Client: The target is a DUF6017 domain-containing protein from Lachnospiraceae, possibly just one domain: MINDDSEDSELYEGIYELVVETMSRNDKTIVIASCRYPIELVKRKLQKLNMFHVQYVVECMSKNSTKVRNIKKYMLASLFNAPTTIKSYYQSQVNHDMVAGI

The starting minibinder is: SKFAEFIRKVIRYLDEFPKGGKSKEELDEAMDELEDLIEERIAELNRRGPDDEDAEEEFEEIVDLATDLYAKYPKVESELSAKEIAKLLAKLEQ

Structure prediction before any mutation:
Amino acid sequence: MINDDSEDSELYEGIYELVVETMSRNDKTIVIASCRYPIELVKRKLQKLNMFHVQYVVECMSKNSTKVRNIKKYMLASLFNAPTTIKSYYQSQVNHDMVAGI
Amino acid sequence: SKFAEFIRKVIRYLDEFPKGGKSKEELDEAMDELEDLIEERIAELNRRGPDDEDAEEEFEEIVDLATDLYAKYPKVESELSAKEIAKLLAKLEQ
């Protein structure tokens, strides 16, 4: 739950700053995980993030003790994919339970 | 491209939402579905690689369409991420 307030707080502040920075960009495209996307699509996905998505990303980053060479790029990719990643994770759990119950 | 033509038709349909009595929530839902379709198409184009000139041309067309589309129909939720982050920080202080 709460491990180290200063570490988690820095991650949440970093997410906030990254979102604000991305929303302020005027580029046509942005690269996320080596793929080009229209930046307006990315901005809209960031606007759909909620506390559950942000908390999920922070928890994943907090559990990962591996140092990330480009933290901003990793964080942005994690935020961009969070709704899909969370959905896929829970769908996989449902499918597993259904197979087990057959 | 056929996909771009489809997107243009959807944009024209969305232009009629205020006249047709459709709610703002219905517009947001339609925009979310359209976003998913665009994202899926972008992923397909990225997988075809930079040497596929038809894919590159369609990518640029989609970028222009997305720019126009989202400028015309921005998400109505205001500073959601800022407010959500502030709420989460408040929880951590407990």

Where do they meet?

Consultant: The binder's second and third helices cover the target's Tyr37, Pro38 and Leu41, a nonpolar patch bordered by basic Lys28, Arg36, Arg44, Lys45 and Lys48. All structures and binding outcomes here are computed predictions, not measurements.

Client: What do Glu35→Ile and Ile42→Tyr do to the binder?

Consultant: Computed binding drops sharply. Glu35 forms salt bridges with target Arg44 and Lys48, while Ile42 rests against target Tyr37 and Pro38. Tyrosine may be too bulky there, but the mutant cannot be placed reliably, so the cause is uncertain.

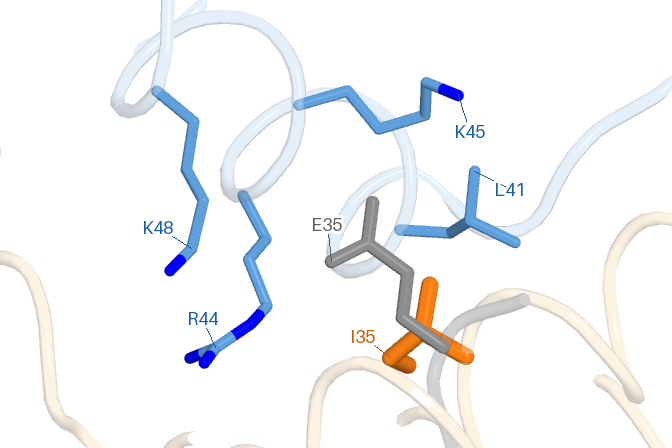
Glu35→Ile beside target Arg44, Lys45 and Lys48, with the old side chain gray, the new one orange and target residues blue. These views use one predicted model apiece and draw its polar contacts as dashes; a bond that most other predictions lack is treated as absent in the text.

Client: What about Glu84→Asp with Leu88→Glu?

Consultant: They are predicted to be harmless, but only improvements carry forward. Position 84 still grazes target Met51, and position 88 keeps Met51 but loses target Tyr12, suggesting that contact matters little.

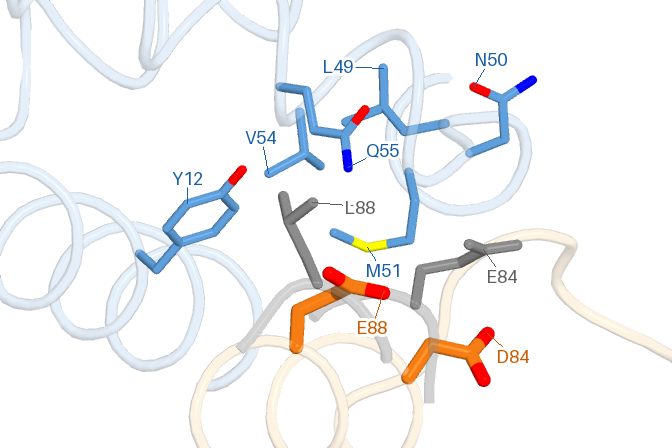
Glu84→Asp and Leu88→Glu near target Tyr12 and Met51.

Client: And Pro50→Arg with Pro74→Tyr?

Consultant: Computed binding goes up, making this mutant the parent sequence. Neither proline engages the target much, whereas Tyr74 hydrogen-bonds to target Gln47 and Arg50, in a loop, lies against target Arg36 despite their like charges. The binder also shifts, bringing its Asp28 and Tyr73 onto target Arg44 and giving up some nonpolar contacts. Either change could be responsible.

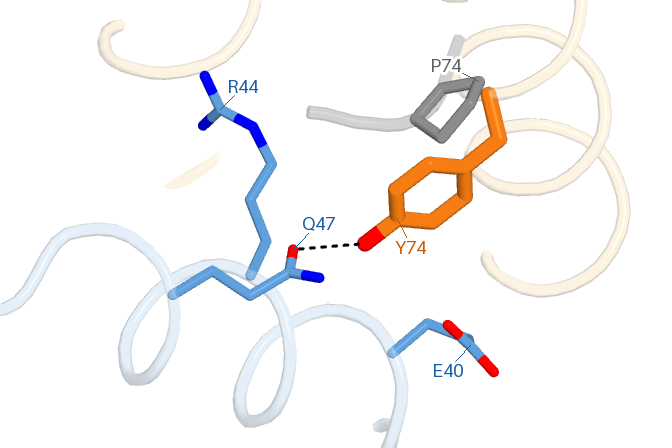
Pro74→Tyr near target Glu40, Arg44 and Gln47.

Client: How do Glu35→Ser and Arg50→Gln fare?

Consultant: Computed binding holds about level. Serine loses the salt bridges to target Arg44 and Lys48, and glutamine still touches target Arg36. Those bridges seem dispensable here, unless removing the repulsion at position 50 offsets their loss.

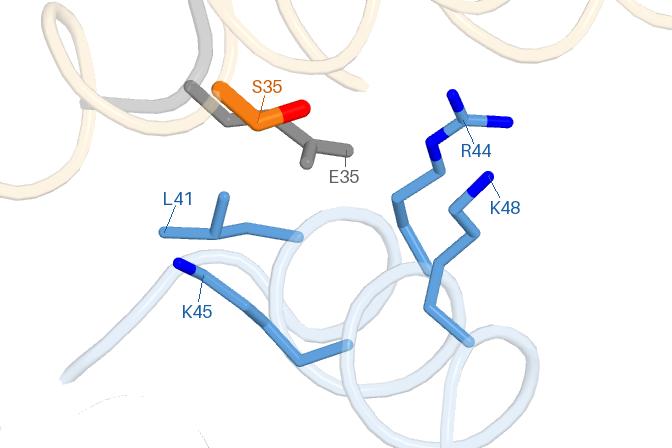
Glu35→Ser beside target Leu41, Arg44 and Lys48.

Client: Suppose we combine Glu35→Gln, Arg50→Tyr and Tyr74→Arg?

Consultant: The combination is predicted to be harmless. Gln35 hydrogen-bonds to target Arg44 in place of the salt bridges, Tyr50 leans on target Arg36, and Arg74 keeps the hydrogen bond to target Gln47. Each plausibly does enough of its predecessor's job.

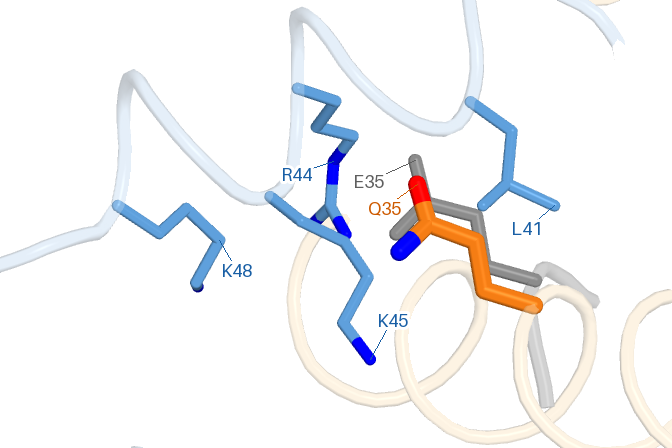
Glu35→Gln beside target Leu41, Arg44 and Lys48.

Client: What happens with Asp28→Ser, Met31→Phe and Ile42→Val?

Consultant: They are predicted to be helpful, and all join the parent sequence. At target Arg44, Ser28 offers a hydrogen bond without the former salt bridge, and Phe31 replaces flexible methionine with a ring, often a good partner for arginine. Val42 still meets target Tyr37 and Pro38. Its smaller size may let the second helix settle closer, since binder Asn46 gains packing and another hydrogen bond with target Arg36. No single change can be credited.

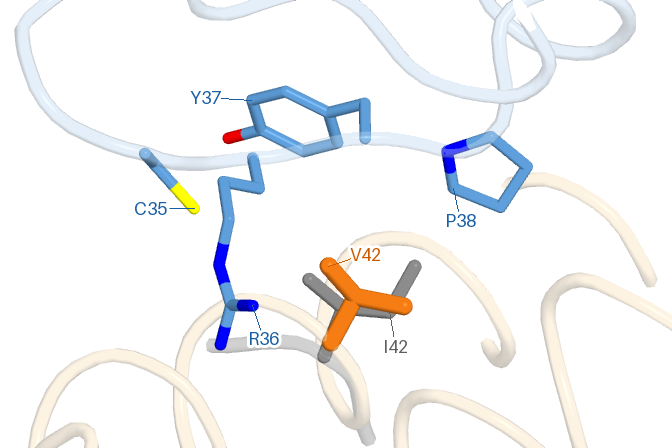
Ile42→Val near target Arg36, Tyr37 and Pro38.

Client: And Arg50→Glu with Tyr70→Asn?

Consultant: Computed binding goes down. Glu50 turns a repulsion with target Arg36 into a salt bridge, which looks favorable. However, Tyr70 on the third helix spans target Glu40, Leu41 and Arg44, and asparagine reaches only Glu40. Losing the ring probably outweighs the new charge pair.

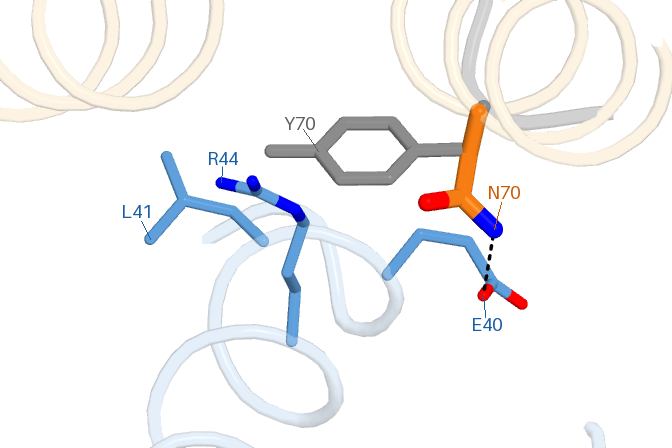
Tyr70→Asn near target Glu40, Leu41 and Arg44.

Client: What of Glu39→Lys and Asp64→Glu?

Consultant: Computed binding barely moves. Position 39 trades its salt bridge with target Lys45 for a hydrogen bond to target Asn81, while staying against target Tyr37 and Phe80, so its carbon chain may matter more than its charge. Either acid at 64 pairs with target Lys28.

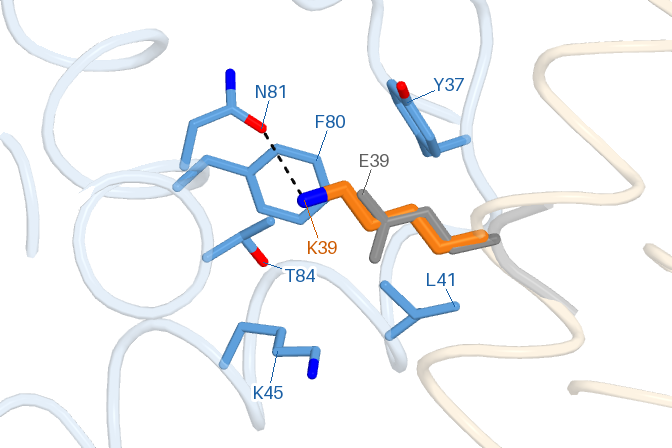
Glu39→Lys among target Tyr37, Lys45, Phe80 and Asn81.

Client: How about Glu35→Asp, Asp64→Glu and Ala82→Lys?

Consultant: This mutant is predicted to be harmless. The shorter Asp35 keeps its bridge to target Arg44 but loses target Lys48, which hydrogen-bonds to binder Ser28 instead, perhaps compensating. Glu64 holds target Lys28, and position 82 has no lasting contact before or after.

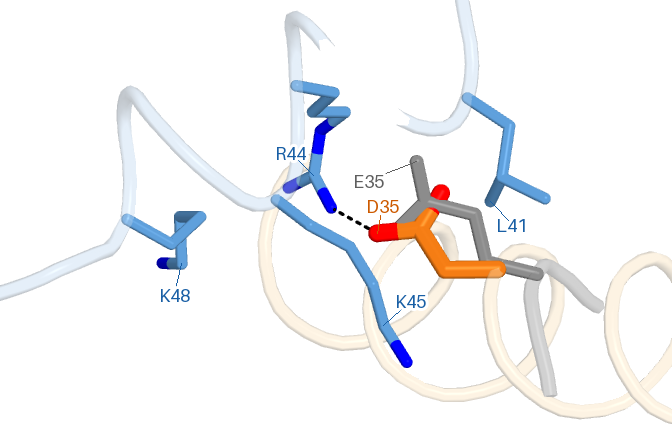
Glu35→Asp beside target Leu41, Arg44, Lys45 and Lys48.

Client: What do Arg50→Asn, Phe59→Tyr and Tyr70→Met do?

Consultant: They are predicted to be very harmful. Asn50 lets go of target Arg36, and Met70 misses target Arg44. Phe59 lies against target Thr29 and Arg36, whereas Tyr59 hydrogen-bonds to the Arg36 backbone, and binder Asn46 loses its own bond to that backbone. The added hydroxyl may displace Asn46, though the other changes could matter as much.

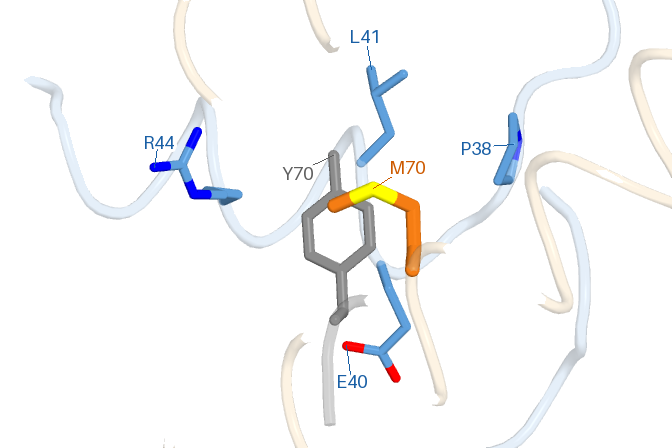
Tyr70→Met near target Glu40, Leu41 and Arg44.

Client: And Lys19→Leu alongside Glu35→Asp and Asp64→Glu?

Consultant: Computed binding is essentially unchanged. Loop position 19 stays clear of the target with either side chain, and the swapped acids again pair with target Arg44 and Lys28.

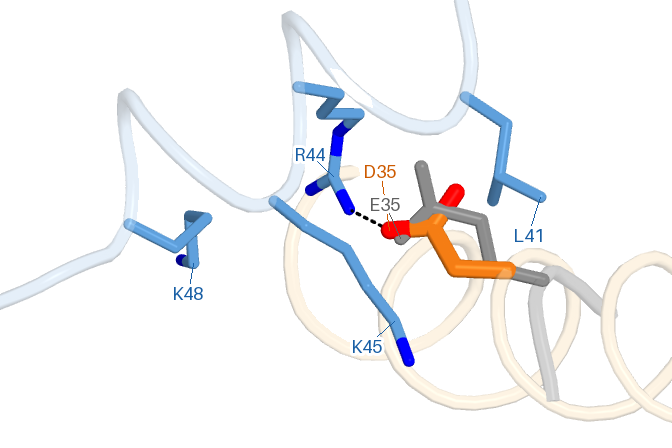
Glu35→Asp with target Leu41, Arg44 and Lys48.

Client: What about Asp36→Glu with Glu60→Gln?

Consultant: The pair is predicted to be harmless. Position 36 loses its salt bridge to target Lys45, and position 60, previously disengaged, merely brushes target Arg36. That bridge appears to contribute little.

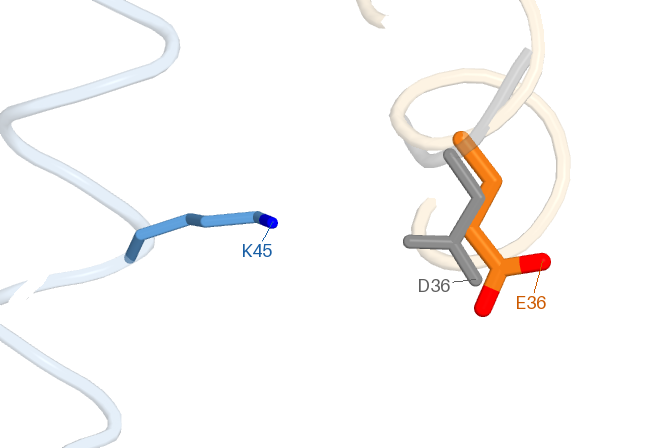
Asp36→Glu near target Lys45.

Client: How do Ala66→Trp, Tyr73→Gln and Tyr74→Trp fare?

Consultant: Computed binding falls steeply. Ala66 sits against target Pro38, and tryptophan spreads onto target Glu40 and Leu41 too. Meanwhile binder Val42 loses Pro38 and binder Tyr70 loses Leu41, which suggests the large ring wedges the surfaces apart. Positions 73 and 74 also lose their hydrogen bonds to target Arg44 and Gln47, so the blame may be shared.

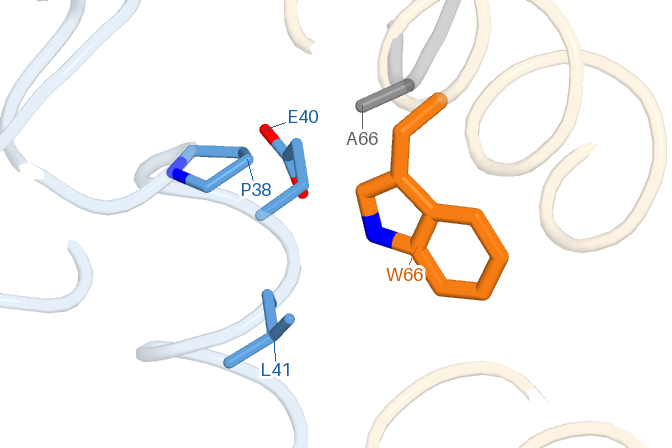
Ala66→Trp near target Pro38, Glu40 and Leu41.

Client: What about Glu35→Asp and Asp64→Glu by themselves?

Consultant: They are predicted to be harmless. The bridges to target Arg44 and Lys28 persist, and binder Ser28 again picks up target Lys48. This implies that the accompanying changes at 19 and 82 in the related mutants do little.

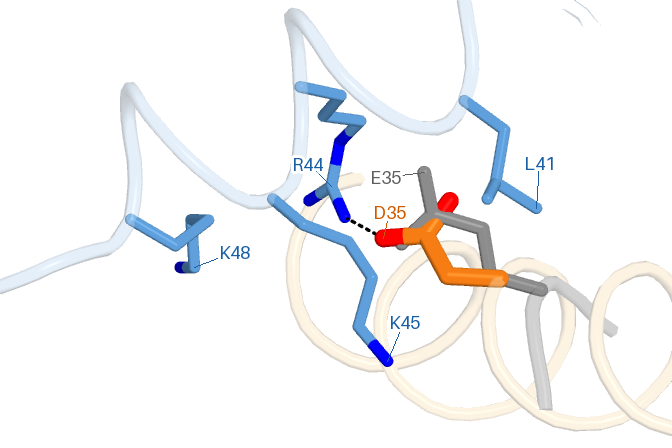
Glu35→Asp near target Arg44, Lys45 and Lys48.

Client: And Leu34→Val with Asp36→Glu?

Consultant: Computed binding stays about the same. Neither side chain at 34 engages the target, and Glu36 again gives up target Lys45 at no evident cost.

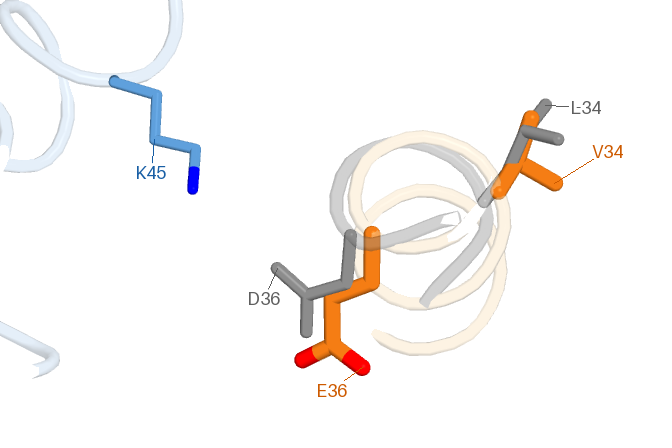
Leu34→Val and Asp36→Glu with target Lys45.

Client: What happens with Glu35→Lys and Asn46→Val?

Consultant: The mutant is predicted to be severely harmful. With no dependable placement, its new contacts are unknown. Lysine would put a positive charge beside target Arg44 and Lys48, and valine cannot make asparagine's side-chain hydrogen bonds to target Arg36. Either could explain the drop.

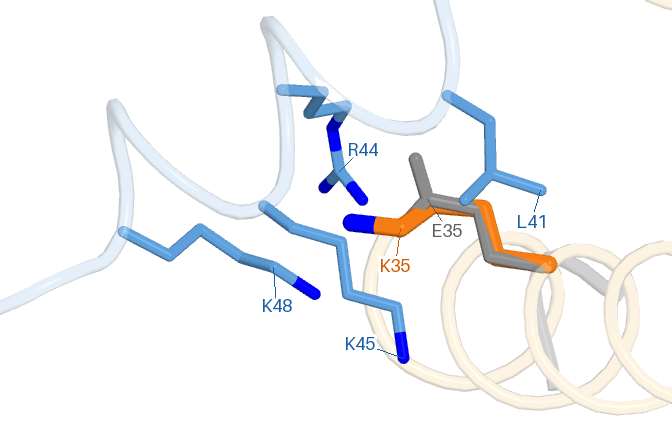
Glu35→Lys overlaid on the parent sequence's pose, beside target Arg44, Lys45 and Lys48.

Client: Which sequence comes out best?

Consultant: The one carrying Asp28→Ser, Met31→Phe, Ile42→Val, Pro50→Arg and Pro74→Tyr, with a confidently modelled interface and computed binding far above the start: SKFAEFIRKVIRYLDEFPKGGKSKEELSEAFDELEDLIEERVAELNRRGRDDEDAEEEFEEIVDLATDLYAKYYKVESELSAKEIAKLLAKLEQ

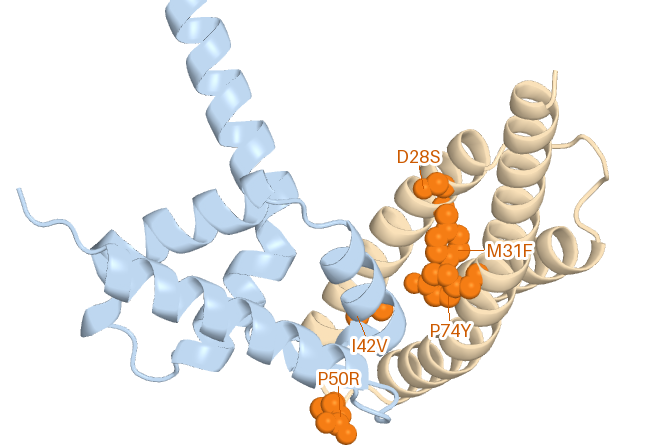
The whole final complex, with the target pale blue, the binder pale orange and side chains that differ from the start as orange spheres.

Client: So what does this target want from a binder?

Consultant: The predictions favor compact nonpolar side chains over target Tyr37, Pro38 and Leu41, supplied by binder Ile38, Val42 and Ala66. Around target Arg44 they favor the binder's aromatic Phe31, Tyr70 and Tyr73, with polar Ser28 and acidic Asp32. Binder Asn46, Glu56 and Phe59 give target Arg36 hydrogen bonds, a countercharge and packing. A hydrogen-bonding side chain at 74 suits target Gln47, and either acid at 64 suits target Lys28.

Binder positions 35, 36, 39 and 50 accept some variety, so not every salt bridge needs preserving. The changes to avoid, each seen only in combination, are bulky rings at 42 or 66, isoleucine or lysine at 35, tyrosine at 59, tryptophan at 74, and the loss of Asn46, Tyr70 or Tyr73.